# Reading the interface of a hemerythrin minibinder

The starting design is a 90-residue minibinder that lays its strands and loops against a helical face of hemerythrin from Orenia.

Target sequence: MFIKWADDFNIGIELIDRQHQEIFRQTNNFLKKLEKNKDNREKSTETVEHLFYFLSDYFVTHFNDEEELQLKYKYPKYERHKEIHQNFIRKINKIKYEFFDEEESIDELVEIITDKIMEWLINHIAEEDTKISEYIKTHDIK

Starting binder sequence: MLEYFKEFVEKYYPEVEVEEEPNYLKLTDSDGLEWEVSSFLSKNPEKYINLIVNGSDDVDDASKSLMKEIIESFVKEMEKKLGKKFKVIY

Here is the predicted structure of the unmutated complex.
């Protein structure tokens, strides 16, 4: 059991909540596959490449959808939130390059993904994404 | 994309059971093996569509050949119709 989803991570925006859930689901599937195949270097390397491909493409798409929503409702902290997203994408790429350049173990990578990527996401949801939902509720143009 | 995949499986592989979930399709073959197929747009959505196929960890390579056949047949049909490439992750 790597990363447990909790319903209180939902912020109340269906598209965004589904994407957060999918990030947890797929990341858990990749980490489970890594754990099962950690003694097979070829399979584990392929799984690591697929994990980072998923994280890179999915987070970019997810952040673009969040940012479009922020623009639609004229969220005042859009530029700061976008910068936070960009910094995190660079962090994902750095973790990927360091894994391949430094011969890190699968066990070390699993810890880094859990502690650095997924814990970041949980905190980002709680501290930043919830403010978007709160802003929309108080500024809904009906 | 998943709606097209569901229709494709129902048409050409009626022995495979398909259940819809919010982010993926759950497929169950006639042997009871379960598969999850999800789709999302790539960074370059004009050129690529991503599919991820998750299967049972205890499935051997021979059992995987049906799901790969289904995926490959679907991808071939949709690449021809849409003019886009698919990136498939197993």

The binder's Ile52 and Ile89 rest on a largely aromatic patch that includes the target's Phe30, Tyr53 and Phe54, and its Phe40 lies against Phe54, Asp57 and Tyr58. Polar contacts surround these, including a salt bridge from binder Glu36 to target Arg25. Both chains have an Asp57, so watch which is meant.

Every structure and every change in binding here is computed, and none is measured.

## 1. N23R+D57W

Is N23R+D57W predicted to improve on the starting design?

Prediction: No, it is a large step backward. Binder Asn23 hydrogen-bonds to the backbone of target Arg18. Arginine instead reaches Gln21 and forms a salt bridge with Glu22, but brings its positive charge near Arg25. Binder Asp57 has a backbone hydrogen bond to target Lys36, whereas tryptophan makes no lasting contact. The lost bonds and the repulsion may outweigh the new bridge.

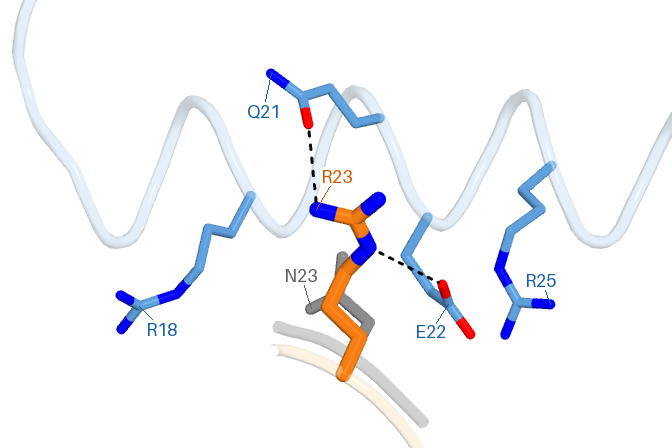
N23R beside target Arg18, Gln21, Glu22 and Arg25, with the old side chain gray, the new one orange and target residues blue. Dashes in these pictures mark polar contacts in a single prediction; only those that persist from model to model count as bonds in the text.

## 2. P22A+E36L

Where does the modelled binding of P22A+E36L belong: stronger, weaker or unchanged?

Prediction: Much weaker, with no reliable placement on the target. In the starting design, binder Pro22 rests against target Arg18 and Glu36 pairs with Arg25. Alanine could loosen the loop, and leucine offers arginine no polar partner, but without a trustworthy structure these remain guesses.

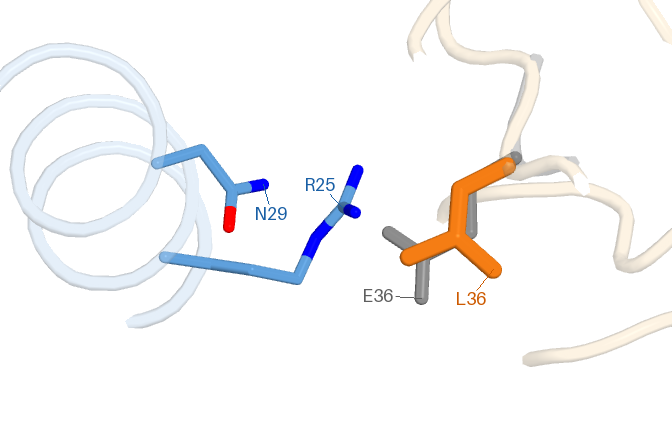
E36L near target Arg25 and Asn29, with the variant overlaid on the earlier design's pose.

## 3. N54P+D57E

Suppose you might order N54P+D57E. Should you expect better or worse binding than from the starting design?

Prediction: Worse. Binder Asn54, on the fourth strand, hydrogen-bonds to target Gln26 and Asn29. Proline only leans on Asn29, and its ring generally suits strands poorly. Glu57 touches target Lys33 but gives up the backbone bond to Lys36. Either edit could be responsible.

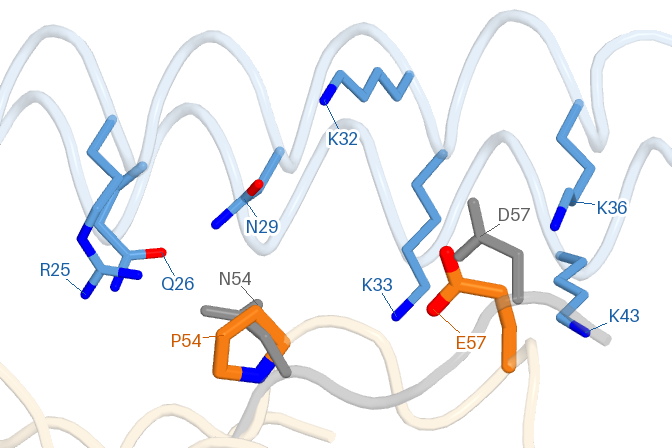
N54P+D57E among target residues including Gln26, Asn29, Lys33 and Lys36.

## 4. N54Q+D57E

Does N54Q+D57E beat the starting design in predicted binding?

Prediction: No, it falls behind. Glutamine keeps the amide of binder Asn54 on a longer arm, yet loses the hydrogen bonds and merely grazes target Gln26, Asn29, Phe30 and Lys33. Glu57 hardly reaches Lys36. Since this variant and the previous one share D57E, the cost cannot be pinned on position 54.

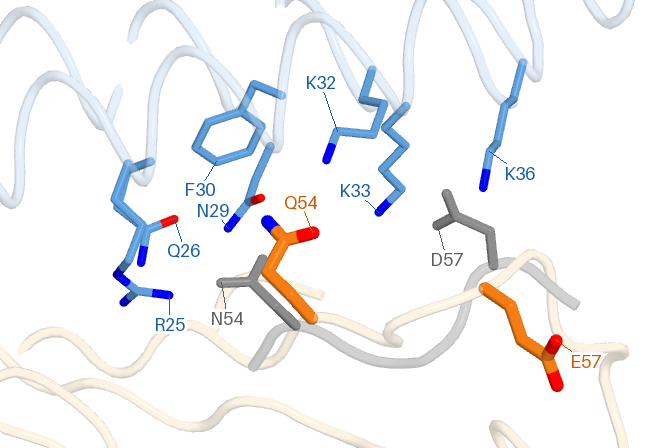
N54Q+D57E with target residues including Gln26, Asn29, Phe30, Lys33 and Lys36.

## 5. L41F+N50I

Sort L41F+N50I by predicted binding: stronger, weaker or no change?

Prediction: Far weaker. Binder Leu41 has a backbone hydrogen bond to target Thr61, which phenylalanine scarcely touches. Ile50 still sits on target Tyr53 but lacks the bonds Asn50 makes to Tyr53 and Asp57. The binder also shifts, disturbing contacts at its Asn23 and Lys43, so the damage may be more than local.

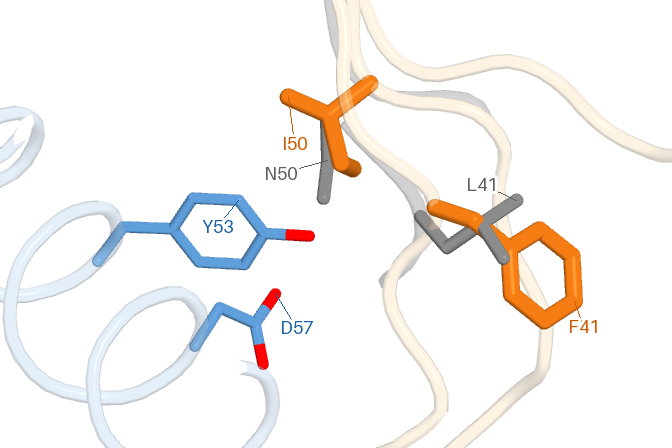
L41F+N50I with target Tyr53 and Asp57.

## 6. F40Y+P45N

Before ordering F40Y+P45N, would you expect it to bind better or worse than the starting design?

Prediction: Better. Binder Tyr40 loses phenylalanine's contact with target Phe54, but stays against Asp57 and Tyr58 and adds a hydrogen bond to Asp57. A ring bearing a hydroxyl plausibly suits this border between aromatic and acidic surface. Nearby, binder Ser42 gains a bond to the same aspartate, and Lys43 replaces Leu41 as the backbone partner of target Thr61.

Position 45 makes no lasting contact in either form, though removing proline may help the loop rearrange. Both edits are carried forward in the best design so far.

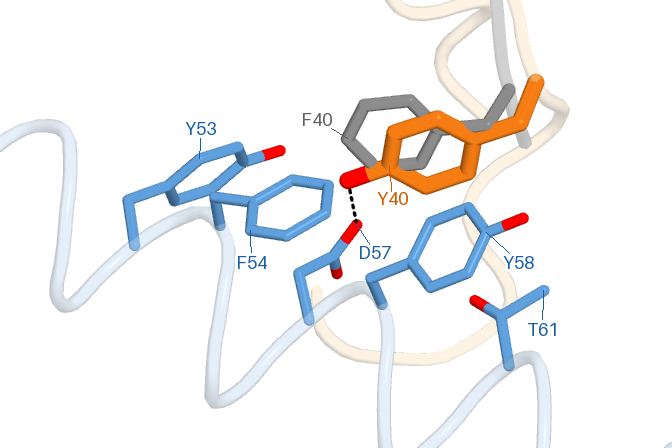
F40Y beside target Tyr53, Phe54, Asp57, Tyr58 and Thr61.

## 7. S38R+Y40K

Is S38R+Y40K a predicted improvement over the best design so far?

Prediction: No, it is far worse, and its position on the target is uncertain. In the best design so far, binder Ser38 hydrogen-bonds to target Glu22, Arg25 and Gln26. Arginine may be too bulky there and would put like charges together, while lysine removes the Tyr40 ring that lies on target Tyr58.

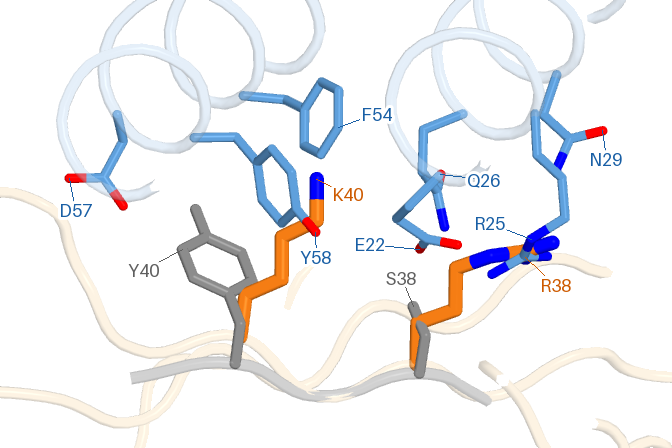
S38R+Y40K overlaid on the earlier design's pose, near target residues including Glu22, Arg25, Gln26, Asp57 and Tyr58.

## 8. E36Q+N50P

Which bin fits the predicted binding of E36Q+N50P: stronger, weaker or unchanged?

Prediction: Stronger. Binder Gln36 exchanges the salt bridge with target Arg25 for a hydrogen bond. Pro50 gives up asparagine's bond and packing with target Tyr53 and only brushes Asp57. These contacts do not explain the gain, although they suggest that Arg25 can accept a neutral polar partner. Both edits join F40Y+P45N in the best design so far.

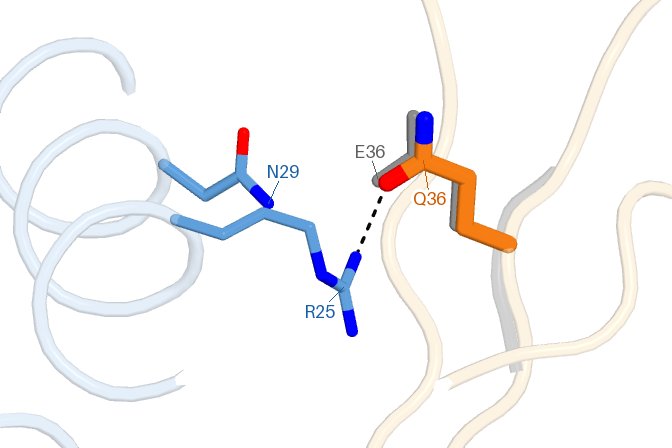
E36Q beside target Arg25 and Asn29.

## 9. N44A+N54S

If you ordered N44A+N54S, should you expect better or worse binding than from the best design so far?

Prediction: Neither, it is about the same. Binder Ala44 still nestles against target Asp57 and Val60, without asparagine's hydrogen bond. Ser54 loses the bonds to Arg25, Gln26 and Asn29. New bonds from binder Gln36 to target Asn29 and from the Tyr90 backbone to target His50 may compensate. Neither edit is kept.

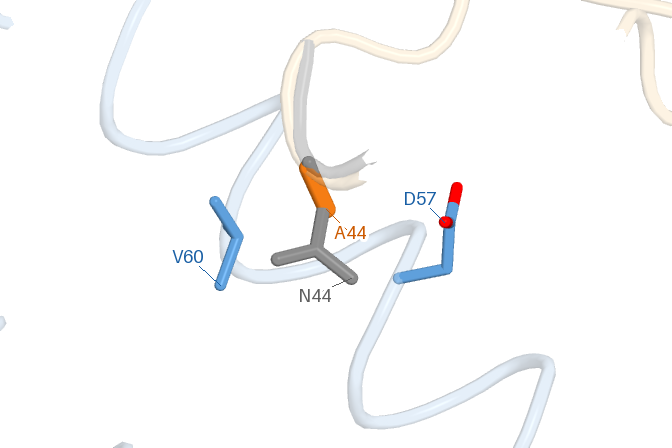
N44A beside target Asp57 and Val60.

## 10. N23L+D57S

Does N23L+D57S improve predicted binding over the best design so far?

Prediction: No, it is a major setback. Binder Leu23 lies against target Arg18 and Gln21, but its side chain cannot hydrogen-bond to the Arg18 backbone. Binder position 57 only skims Lys36 before and after, while Ser38 and Asn54 lose bonds to target Glu22 and Arg25, respectively. Together with N23R, this suggests that Asn23 helps seat the loop, although both variants also change position 57.

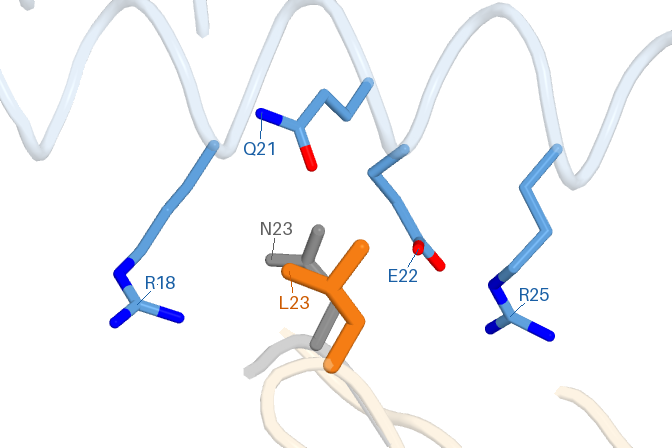
N23L beside target Arg18, Gln21, Glu22 and Arg25.

## 11. N54S+K64E

Is N54S+K64E modelled as a stronger binder, a weaker one or no different?

Prediction: Essentially no different. Binder Ser54 touches target Asn29 without asparagine's hydrogen bonds, and Gln36 again picks up a bond to Asn29. The charge reversal at binder position 64 has no steady partner on the target. Serine thus appears tolerable at 54, perhaps because neighbors fill in. The best design so far stays.

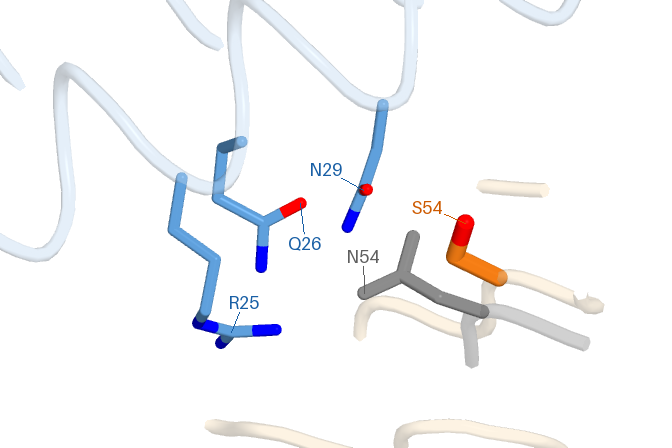
N54S beside target Arg25, Gln26 and Asn29.

## 12. I52V+K87I

You are weighing an order for I52V+K87I. Is it expected to bind better or worse than the best design so far?

Prediction: Worse. Binder Ile52 fits against target Gln26 and Phe54, which valine, one carbon smaller, hardly reaches. Ile87 preserves lysine's contact with target Tyr53, and binder Lys64 ends up near the like charge of target Lys43. Looser packing at 52 is a plausible cause, though it is not isolated.

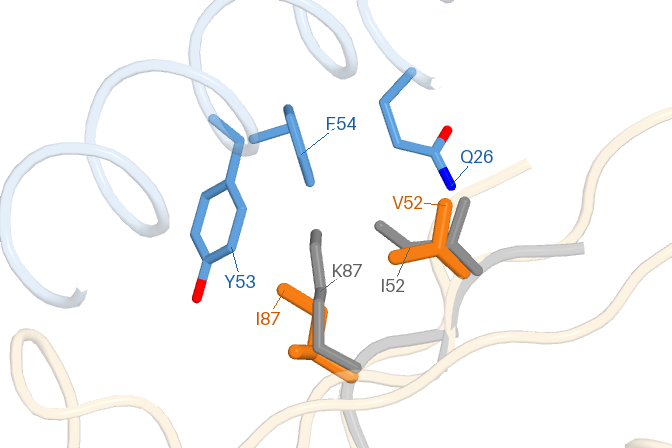
I52V+K87I with target Gln26, Tyr53 and Phe54.

## 13. L41F+D61T

Is L41F+D61T predicted to outdo the best design so far?

Prediction: No, it is on par, and is not kept. Binder residue 41 now only grazes target Thr61, whether leucine or phenylalanine, and binder position 61 makes no lasting contact. This hints that N50I drove the drop in variant 5, but the loop has changed since then, so the comparison is imperfect.

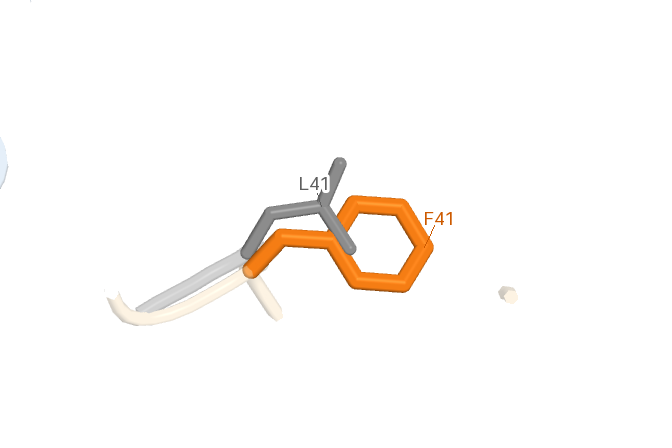
L41F, with no target residue close enough to be drawn.

## 14. Y40F+N44Q

Classify the predicted binding of Y40F+N44Q: stronger, weaker or unchanged?

Prediction: Much weaker. Binder Phe40 regains target Phe54 but loses the hydrogen bond to Asp57. The longer Gln44 leaves Asp57 and Val60 for Asn64 and Asp65, and binder Ser42 lets go of Asp57 too. Since the variant with N44A loses its bond from position 44 at little cost, the likelier problem is the wider collapse of bonding around the target's aspartate.

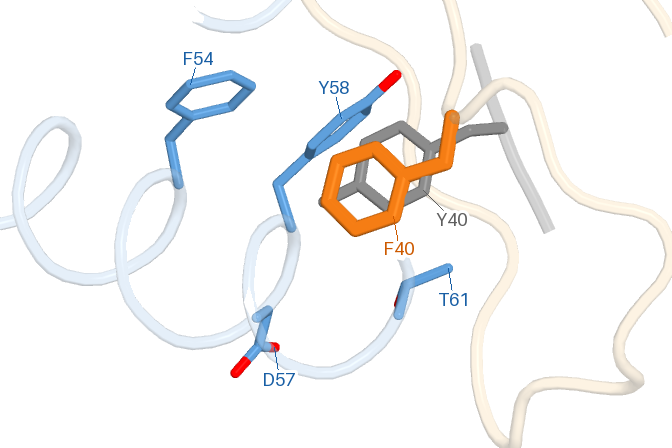
Y40F beside target Phe54, Asp57, Tyr58 and Thr61.

## 15. D57Q+I89W

Considering D57Q+I89W for an order, would you expect better or worse binding than from the best design so far?

Prediction: Worse. Binder Ile89 fits among target Phe30, His50 and Tyr53. Tryptophan keeps His50 and Tyr53 but loses Phe30, perhaps because its broad ring cannot settle in as deeply. Binder Gln57, like aspartate, scarcely meets Lys36, and Asn54 loses its bond to target Arg25.

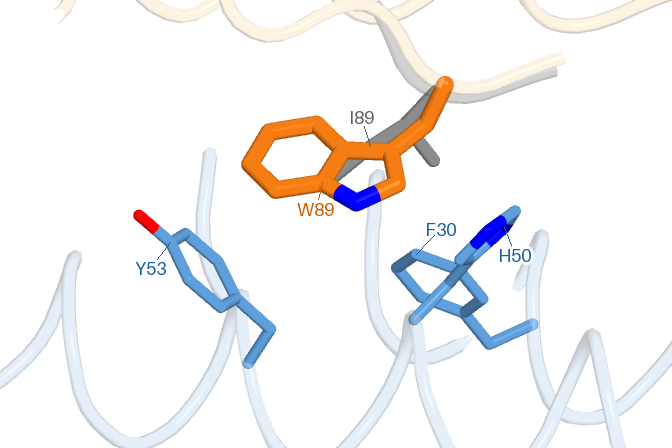
I89W beside target Phe30, His50 and Tyr53.

## 16. I52V+K87V

Does I52V+K87V come out ahead of the best design so far in predicted binding?

Prediction: No, it falls far behind. Binder Val52 touches target Gln26 but loses Phe54, Val87 still rests on Tyr53, and Asn54 loses its bond to Arg25. Both Val52 variants decline, consistent with a need for isoleucine's reach, though both also replace Lys87.

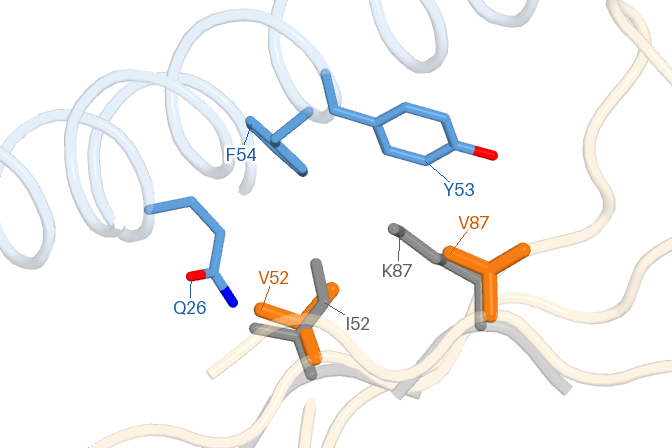
I52V+K87V with target Gln26, Tyr53 and Phe54.

## 17. S38Q+K87M

Where would you file the predicted binding of S38Q+K87M: stronger, weaker or no change?

Prediction: Far weaker, with no dependable bound arrangement. The edits replace binder Ser38, which bonds to target Glu22, Arg25 and Gln26, and Lys87, which lies on Tyr53. Both variants that enlarge residue 38 leave the pose uncertain, suggesting a tight space, although each carries a second edit.

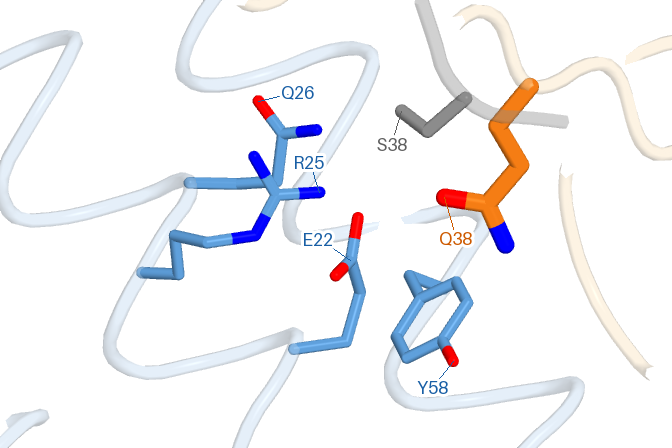
S38Q overlaid on the earlier design's pose, near target Glu22, Arg25, Gln26 and Tyr58.

## What this target wants from a binder

The best design overall is variant 8, which carries E36Q+F40Y+P45N+N50P. It is predicted to bind far better than the start, and its interface is modelled with confidence.

Final binder sequence: MLEYFKEFVEKYYPEVEVEEEPNYLKLTDSDGLEWQVSSYLSKNNEKYIPLIVNGSDDVDDASKSLMKEIIESFVKEMEKKLGKKFKVIY

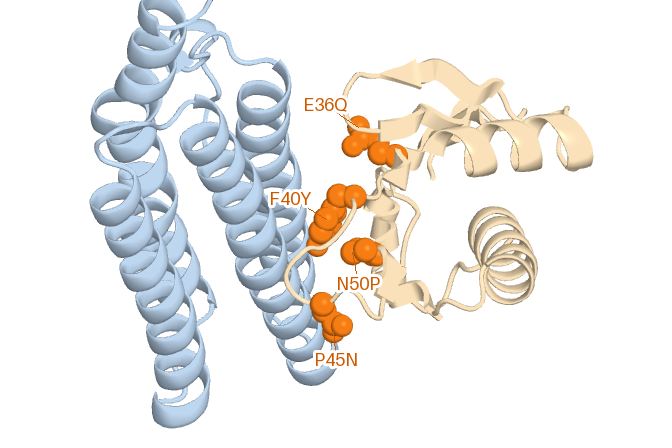
The whole final complex, with the target pale blue, the binder pale orange and the side chains that differ from the start as orange spheres.

Because the edits come in pairs, preferences at single positions are inferences. The predictions favor a binder loop gathered around target Asp57, with Tyr40 supplying both a ring against Tyr58 and a hydrogen bond, supported by Ser42 and Asn44. Beside them, binder Lys43 forms salt bridges with target Asp65 and Glu68.

On the target's aromatic patch, they favor isoleucine at binder positions 52 and 89, reaching Phe54 and Phe30 respectively, with Lys87 along Tyr53. Along the helix bearing target Arg18, Glu22, Arg25 and Gln26, they favor polar partners: Asn23, Gln36 and a small Ser38. Pro50 and Asn45 belong to the favored combination without a clear contact role, while serine at 54, alanine at 44 and the changes at 41, 61 and 64 appear tolerated in that setting.

The predictions argue against enlarging binder residue 38, shrinking 52, placing a bulky ring at 89, adding positive charge near target Arg25, or stripping away the hydrogen bonds around target Asp57.